The target was a DUF6966 domain-containing protein from Gammaproteobacteria: MYENIRVQLTEMISLLEDEKSDWWVKHFKRALSAFDSNEFLNCANIIMAGSGGIGSLNDLVLGQSTNAKGEFCWKANADELNQKYKHLLGELYAFSKSVQKGS

The starting binder was a 121-residue nanobody: EVQLVESGGRLVRTGGSLRLSCAASGFTFSNYHMGWFRQAPGKEREVVAAILSGTGITWHADFVKGRFTISRDNAKNTVYLQMNSLKPEDTAVYYCAAQDPRDEENYPAYWGQGTQVTVSS

Modelled complex:
């Protein structure tokens, strides 16, 4: 039963859309499409392809902004955004690793 | 009275390492996002690294990723910048700054006076 994984994929997509992370939105939409086609190994492989070092999902930080002077700052909800992001990512990685091991 | 006091800046050779410290007082340090900024002569001040108050998640500018690491010790009211593989272009005055996460204007609320880092060839 993978009902919670679909919810988590859609929540991740919505979060990344709100944060204008267009590259990763497309990434998770491909994973969701595989999921909806019952291609769970393909879905897992797509998710895990985003893992790694610099520039990967593990390196992504949400809630960055600029003030009216063009200077770097954090959004007021940056801690909440990153807590949600890390939770969703952790759940999707656990699912993906489980599917990959069972293959 | 709020104070941010940077220390640890000095002359180092290319490829060297340096650790900056920023001691904070006069506010609830653990509630503030902290950051390091730098300004070289004739250039605009630029963000180097930042660390969130709640999650402790760190962010680093692309030009320092893999070389610099921000960290904080809430028990000591101190934020650090570990600087490795230093290059001449890292020469600048380094400032620490504190941002209130509730401030919708998103300015750092407090700035230190800065510490000079000079990287020689």
């Amino acid at each position: 039963m993978y009902e919670n994984i679909r919810v988590q994929l859609t929540e991740m997509i919505s979060l990344l859309e709100d944060e204008k992370s267009d590259w990763w939105v497309k990434h998770f939409k491909r994973a969701l499409s595989a999921f909806d086609s019952n291609e769970f190994l393909n879905c897992a492989n797509i998710i895990m392809a985003g893992s790694g070092g610099i520039g990967s999902l593990n390196d992504l930080v949400l809630g960055q902004s600029t003030n009216a002077k063009g200077e770097f700052c954090w959004k007021a909800n940056a801690d909440e955004l990153n807590q949600k992001y890390k939770h969703l990512l952790g759940e999707l990685y656990a699912f993906s690793k489980s599917v990959q091991k069972g293959s | 009275e709020v104070q941010l006091v940077e220390s640890g800046g000095r002359l180092v050779r290319t490829g060297g390492s340096l650790r900056l410290s920023c001691a904070a007082s006069g506010f609830t340090f653990s509630n503030y996002h902290m950051g390091w900024f730098r300004q070289a002569p004739g250039k605009e001040r630029e963000v180097v690294a930042a660390i969130l108050s709640g999650t402790g998640i760190t962010w680093h500018a692309d030009f320092v990723k893999g070389r610099f690491t921000i960290s904080r010790d809430n028990a000591k009211n101190t934020v650090y910048l570990q600087m490795n593989s230093l290059k001449p272009e890292d020469t600048a005055v380094y400032y620490c700054a504190a941002q209130d996460p509730r401030d919708e204007e998103n300015y750092p609320a407090y700035w230190g006076q800065g510490t000079q880092v000079t990287v020689s060839s």

The site combined target strand residues Phe72, Cys73 and Trp74 with a helical stretch from Ala78 to Lys86. The nanobody's CDR2 loop spanned both, packing against the two aromatic rings and hydrogen bonding to the target's Asp79, while CDR3 reached target Lys69, Cys73 and Trp74. Numbering is sequential along each chain and follows no antibody scheme.

All structures and outcomes here were computed predictions, not measurements. Each step mutated the nanobody and was compared with the reference, the best design up to that point.

Step 1 was Gln99Phe + Tyr107Gln, and the predicted effect was negative. In CDR3, Gln99 had rested on the target's Trp74 and hydrogen bonded to its backbone, while Tyr107 had bonded to target Lys69. A phenylalanine side chain cannot replace glutamine's hydrogen bond, a plausible cost, but the variant had no reliable pose and neither mutation was tested alone.

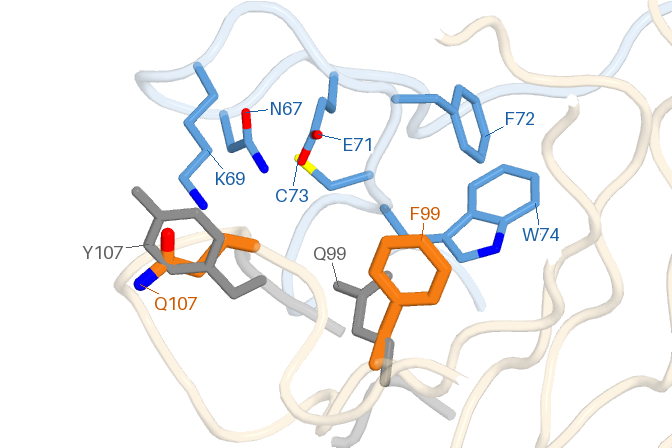
Gln99Phe + Tyr107Gln near target Lys69, Phe72 and Trp74, with old side chains gray, new ones orange and target residues blue. Dashes in these pictures mark polar contacts in a single prediction; the text counts only contacts that most of the models share.

Step 2, Ile57Asp + Gln99Ala, was disfavored by the calculation. Ile57 in CDR2 had lain against target Val61, Asn82 and Lys86. The pair put a charge at that partly nonpolar spot and removed Gln99's hydrogen-bonding group. Either could have hurt, and the new contacts were too uncertain to interpret.

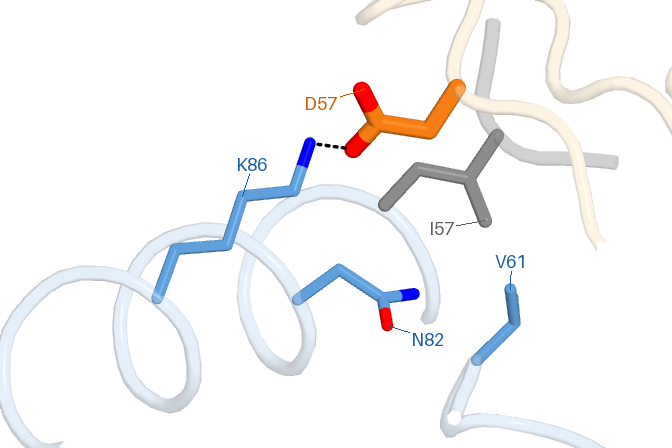
Ile57Asp beside target Val61, Asn82 and Lys86.

In step 3, Thr55Asn had a negative predicted effect. This CDR2 threonine had bonded to the target's Asp79 through both backbone and side chain, and touched target Gln83. No dependable pose emerged, but asparagine is also polar, so the position may need threonine's particular shape and hydroxyl placement.

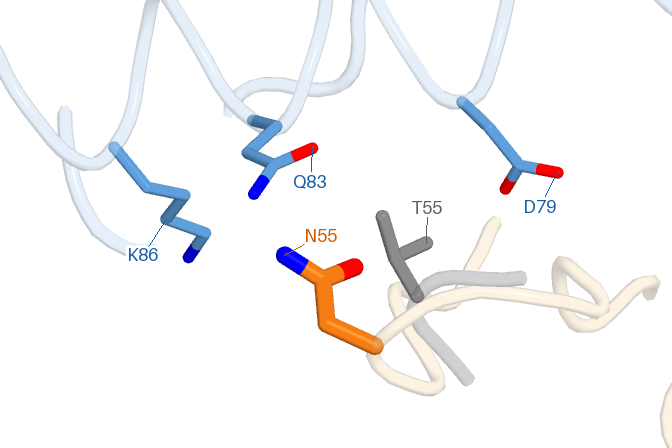
Thr55Asn with target Asp79, Gln83 and Lys86.

Step 4 introduced Leu52Trp, which the calculation disfavored. Leu52 in CDR2 had nestled among target Trp74, Ala78 and Asp79. An indole ring may be too bulky there, although the variant could not be placed with confidence.

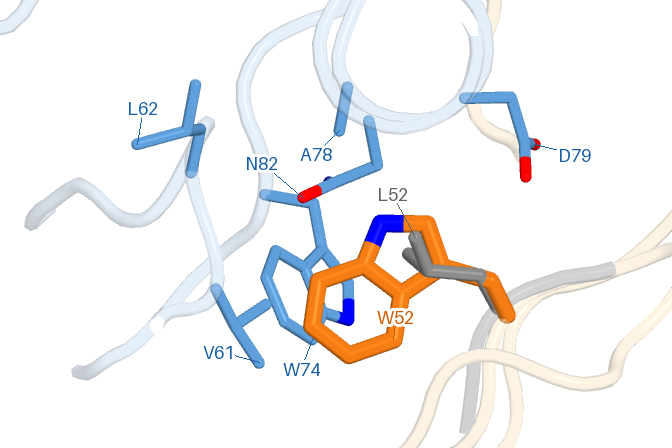
Leu52Trp, laid onto the earlier design's pose, among target Trp74, Ala78 and Asp79.

Step 5 combined Pro101Arg + Tyr107Gly, and the predicted effect was strongly positive. Neither new CDR3 residue did much directly: Arg101, like the proline before it, only grazed the target, and Gly107 gave up tyrosine's hold on target Lys69. Elsewhere, the binder's Phe37, Glu104 and Pro108 gained packing on target Phe72, Ala76 and Cys73, respectively, while its Ala50 left Phe72. Removing a proline and adding a glycine may have let the loop settle differently, though their contributions cannot be separated. This variant became the reference.

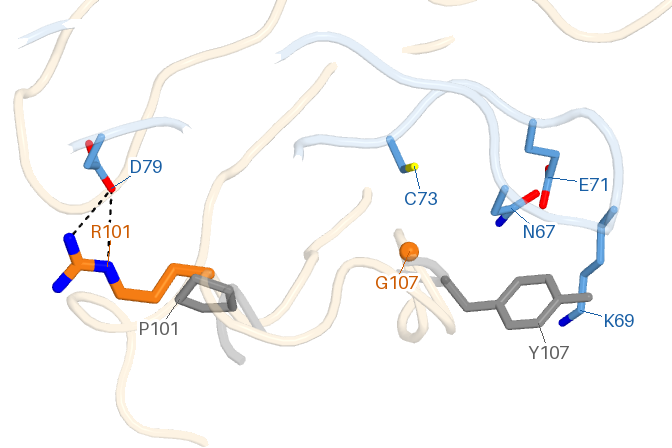
Pro101Arg + Tyr107Gly near target Asn67, Lys69, Cys73 and Asp79.

Pro108Phe, in step 6, was favored by the calculation. Where proline had touched only the target's Cys73, phenylalanine covered Phe72, Cys73 and Trp74, suggesting that a broad ring suits this aromatic patch. Nearby in CDR3, Glu104 traded packing on target Ala76 for a hydrogen bond to target Ser65, and Glu105 formed a backbone bond with target Ala68. The binder's Phe37 lost its contact. Phe108 was carried forward.

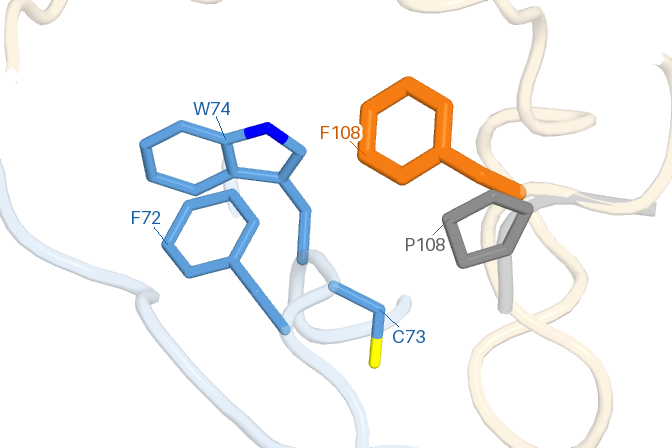
Pro108Phe against target Phe72, Cys73 and Trp74.

Step 7 was Ser53Ala + Phe108Tyr, with a positive predicted effect. Tyr108 kept the ring packing and added a hydrogen bond to the target's Trp74, while Ala53 in CDR2 gave up serine's bond to target Asp79. The binder's Arg102 also gained a salt bridge with target Glu80 and a bond to the backbone of target Ala76. The tyrosine hydroxyl is an appealing explanation, but it was not tested alone. Both mutations joined the reference.

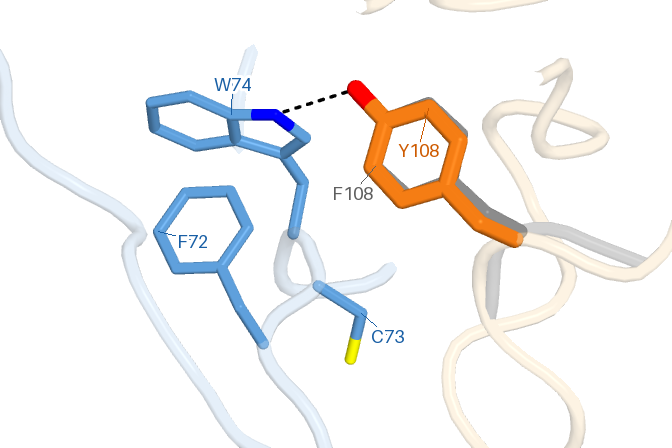
Phe108Tyr with target Phe72, Cys73 and Trp74.

Step 8, Gly107Gln + Tyr108Val, was strongly disfavored. Valine only brushed the target's Phe72, losing tyrosine's broad packing and hydrogen bond, and Gln107 made as little contact as glycine had. The binder's Arg101, which in the reference formed salt bridges with target Asp79 and Glu80, lost both. Valine was probably too short to cover the patch, though losing glycine's flexibility may also have mattered.

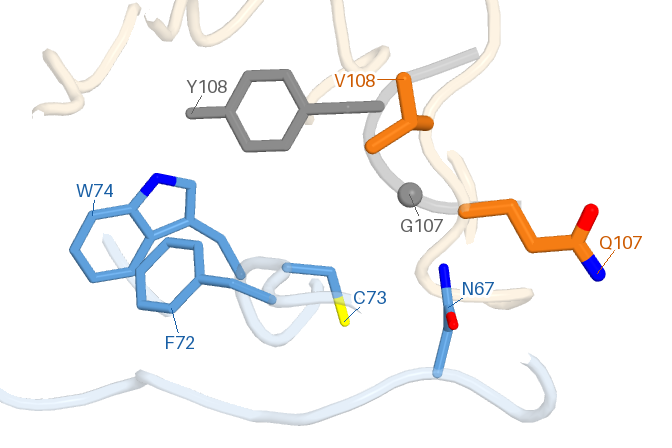
Gly107Gln + Tyr108Val near target Asn67, Phe72, Cys73 and Trp74.

For Leu52Pro + Arg101Pro in step 9, the predicted effect was strongly negative. Pro52 kept contact with the target's Trp74 but lost Ala78, and the binder's Gly54 and Thr55 no longer hydrogen bonded to target Asp79. Pro101 could not form arginine's salt bridges. Proline restricts the backbone, so a distorted CDR2 is plausible, but both loops changed at once.

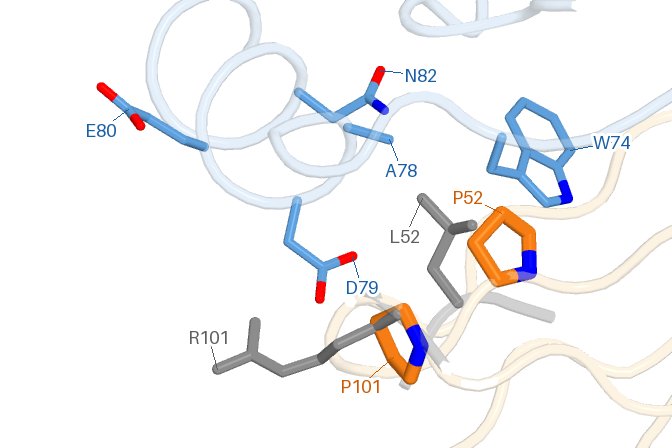
Leu52Pro + Arg101Pro with target Trp74, Ala78, Asp79 and Glu80.

Step 10 made Ile57Asn, and the predicted effect was about neutral. Asparagine still met the target's Val61 but not Asn82 or Lys86, and the binder's Leu52 slipped off target Ala78. Those contacts apparently contributed little. The reference kept Ile57.

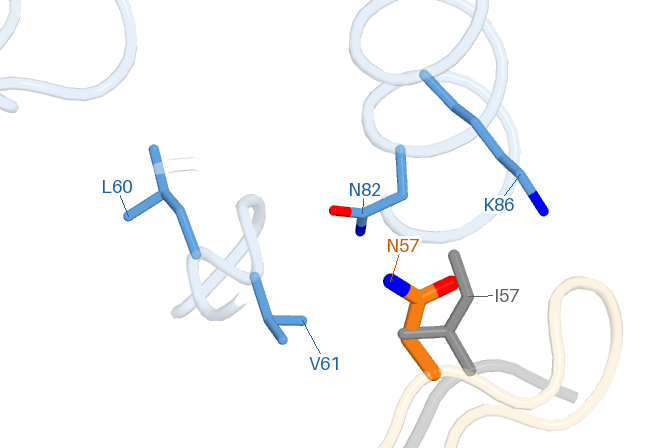
Ile57Asn beside target Leu60, Val61, Asn82 and Lys86.

In step 11, Ile57Val + Arg101Ser left the prediction essentially unchanged. Valine likewise retained only target Val61. Ser101 lost the salt bridges to target Asp79 and Glu80, and the binder's Arg102 let go of target Ala76 and Glu80. These charge pairs therefore seemed dispensable, perhaps because water competes well for such groups. That also suggests lost salt bridges alone did not explain step 9. The reference stayed as it was.

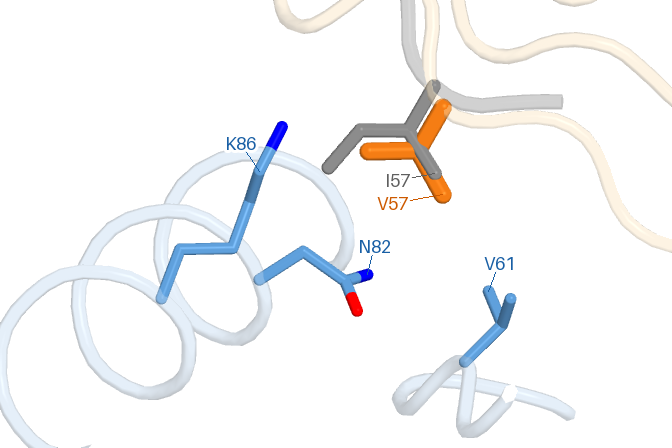
Ile57Val beside target Val61, Asn82 and Lys86.

Step 12 paired Leu52Asp + Ala53Ser, which the calculation strongly disfavored. Asp52 still touched the target's Trp74, but placed a negative charge close to target Asp79. Ser53 gained hydrogen bonds to Asp79 while the binder's Thr55 lost its own. Repulsion between the carboxylates is a likely contributor, and one that the restored serine contacts did not offset.

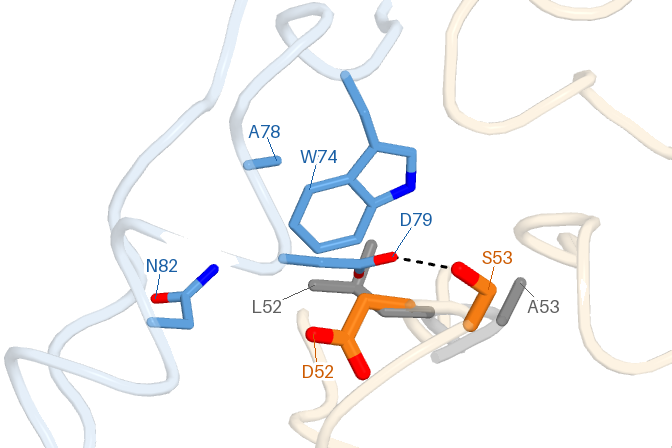
Leu52Asp + Ala53Ser among target Trp74, Ala78, Asp79 and Asn82.

Tyr108Asn, in step 13, had a negative predicted effect. Asparagine left the target's Phe72, Cys73 and Trp74 and only skimmed Asn67. The binder's Arg102 and Glu105 also lost their polar contacts. As a single mutation, this tied the loss to position 108 and suggested that a small polar group cannot stand in for the ring.

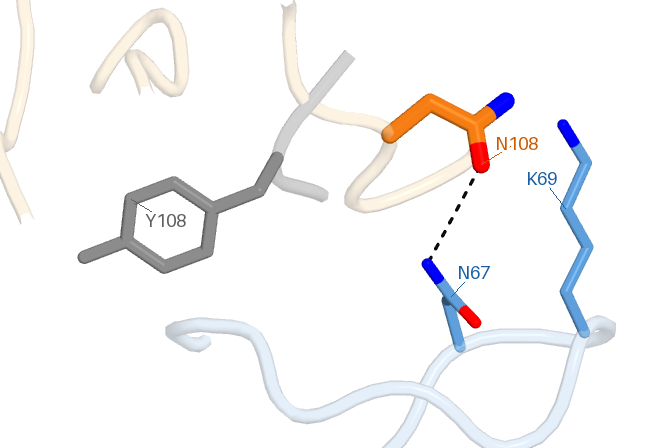
Tyr108Asn near target Asn67 and Lys69, with the old binder laid onto the new pose.

Step 14 was Glu105Asp + Tyr108Arg, and the predicted effect was strongly negative. Neither new residue kept a consistent contact, so the backbone bond to target Ala68 disappeared along with tyrosine's packing. The binder's Trp59 also came off target Phe72. Arginine can stack on aromatic rings but did not here, although the shorter acid at 105 may share the blame.

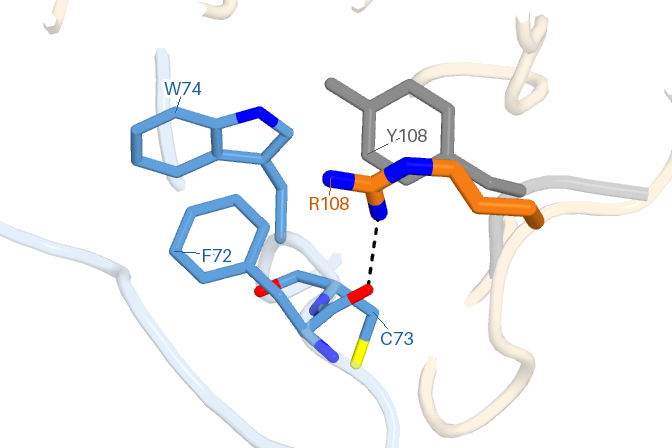
Tyr108Arg with target Phe72, Cys73 and Trp74.

In step 15, Gln99Asn + Glu104Tyr was strongly disfavored. Asn99, one methylene shorter, lost the bond to the backbone of target Trp74. Glu104 had hydrogen bonded to the target's Ser65 and Ala76 backbone, whereas tyrosine merely leaned on Ala76. Both positions may depend on polar groups with a particular reach, but their effects were not separated.

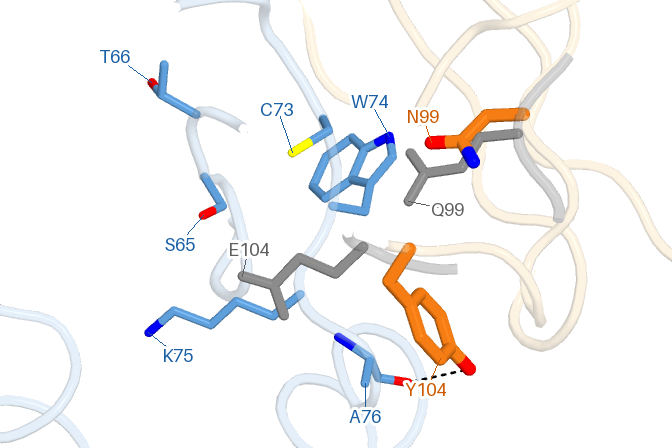
Gln99Asn + Glu104Tyr near target Ser65, Trp74, Lys75 and Ala76.

Step 16 introduced Ala50Met + Ile57Trp, with a strongly negative predicted effect. Both larger CDR2 residues found new contacts: Met50 added target Phe72 to Trp74, and Trp57 bonded to the backbone of target Leu60 while leaving Asn82. However, the binder's Val47 lost target Phe72, its Leu52 lost target Ala78, and its Thr55 lost the side-chain bond to target Asp79. The added bulk may have displaced neighbors that already fitted.

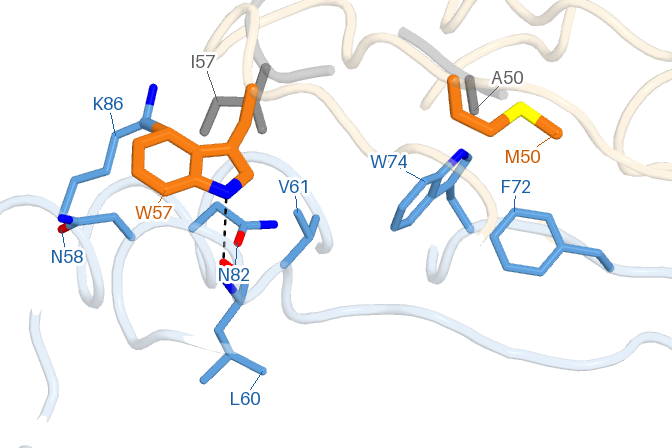
Ala50Met + Ile57Trp among target Leu60, Val61, Phe72, Trp74 and Lys86.

The best design overall came from step 7 and was strongly favored over the start by the calculation. It carried Ser53Ala + Pro101Arg + Tyr107Gly + Pro108Tyr and had a confidently predicted interface.

Its sequence was: EVQLVESGGRLVRTGGSLRLSCAASGFTFSNYHMGWFRQAPGKEREVVAAILAGTGITWHADFVKGRFTISRDNAKNTVYLQMNSLKPEDTAVYYCAAQDRRDEENGYAYWGQGTQVTVSS

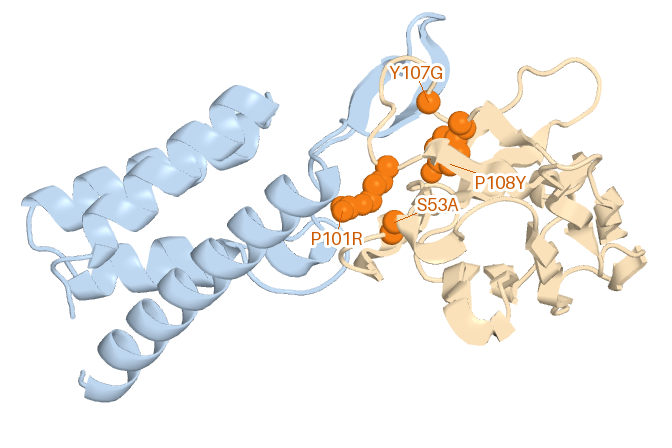
The whole final complex, with the target pale blue, the binder pale orange and side chains that differ from the start as orange spheres.

Against this target, the predictions favored a binder that surrounded Phe72, Cys73 and Trp74. The clearest preference was an aromatic ring at binder position 108, tyrosine in the best design, alongside packing from the binder's His33, Val47, Ala50 and Trp59. In CDR2, they favored a medium-sized nonpolar leucine at 52 and a threonine at 55, which with the Gly54 backbone held the target's Asp79. In CDR3, they favored hydrogen-bonding Gln99 and Glu104 and a glycine at 107, though that evidence came only from paired mutations. Binder position 57 tolerated valine or asparagine, and the arginine salt bridges appeared optional.

The predictions argued against small or charged replacements for the ring at 108, against tryptophan, proline or an acid at 52, and against enlarging 50 and 57 together. Variants that added contacts while disturbing the aromatic packing or Thr55's hold on the target's Asp79 were consistently disfavored.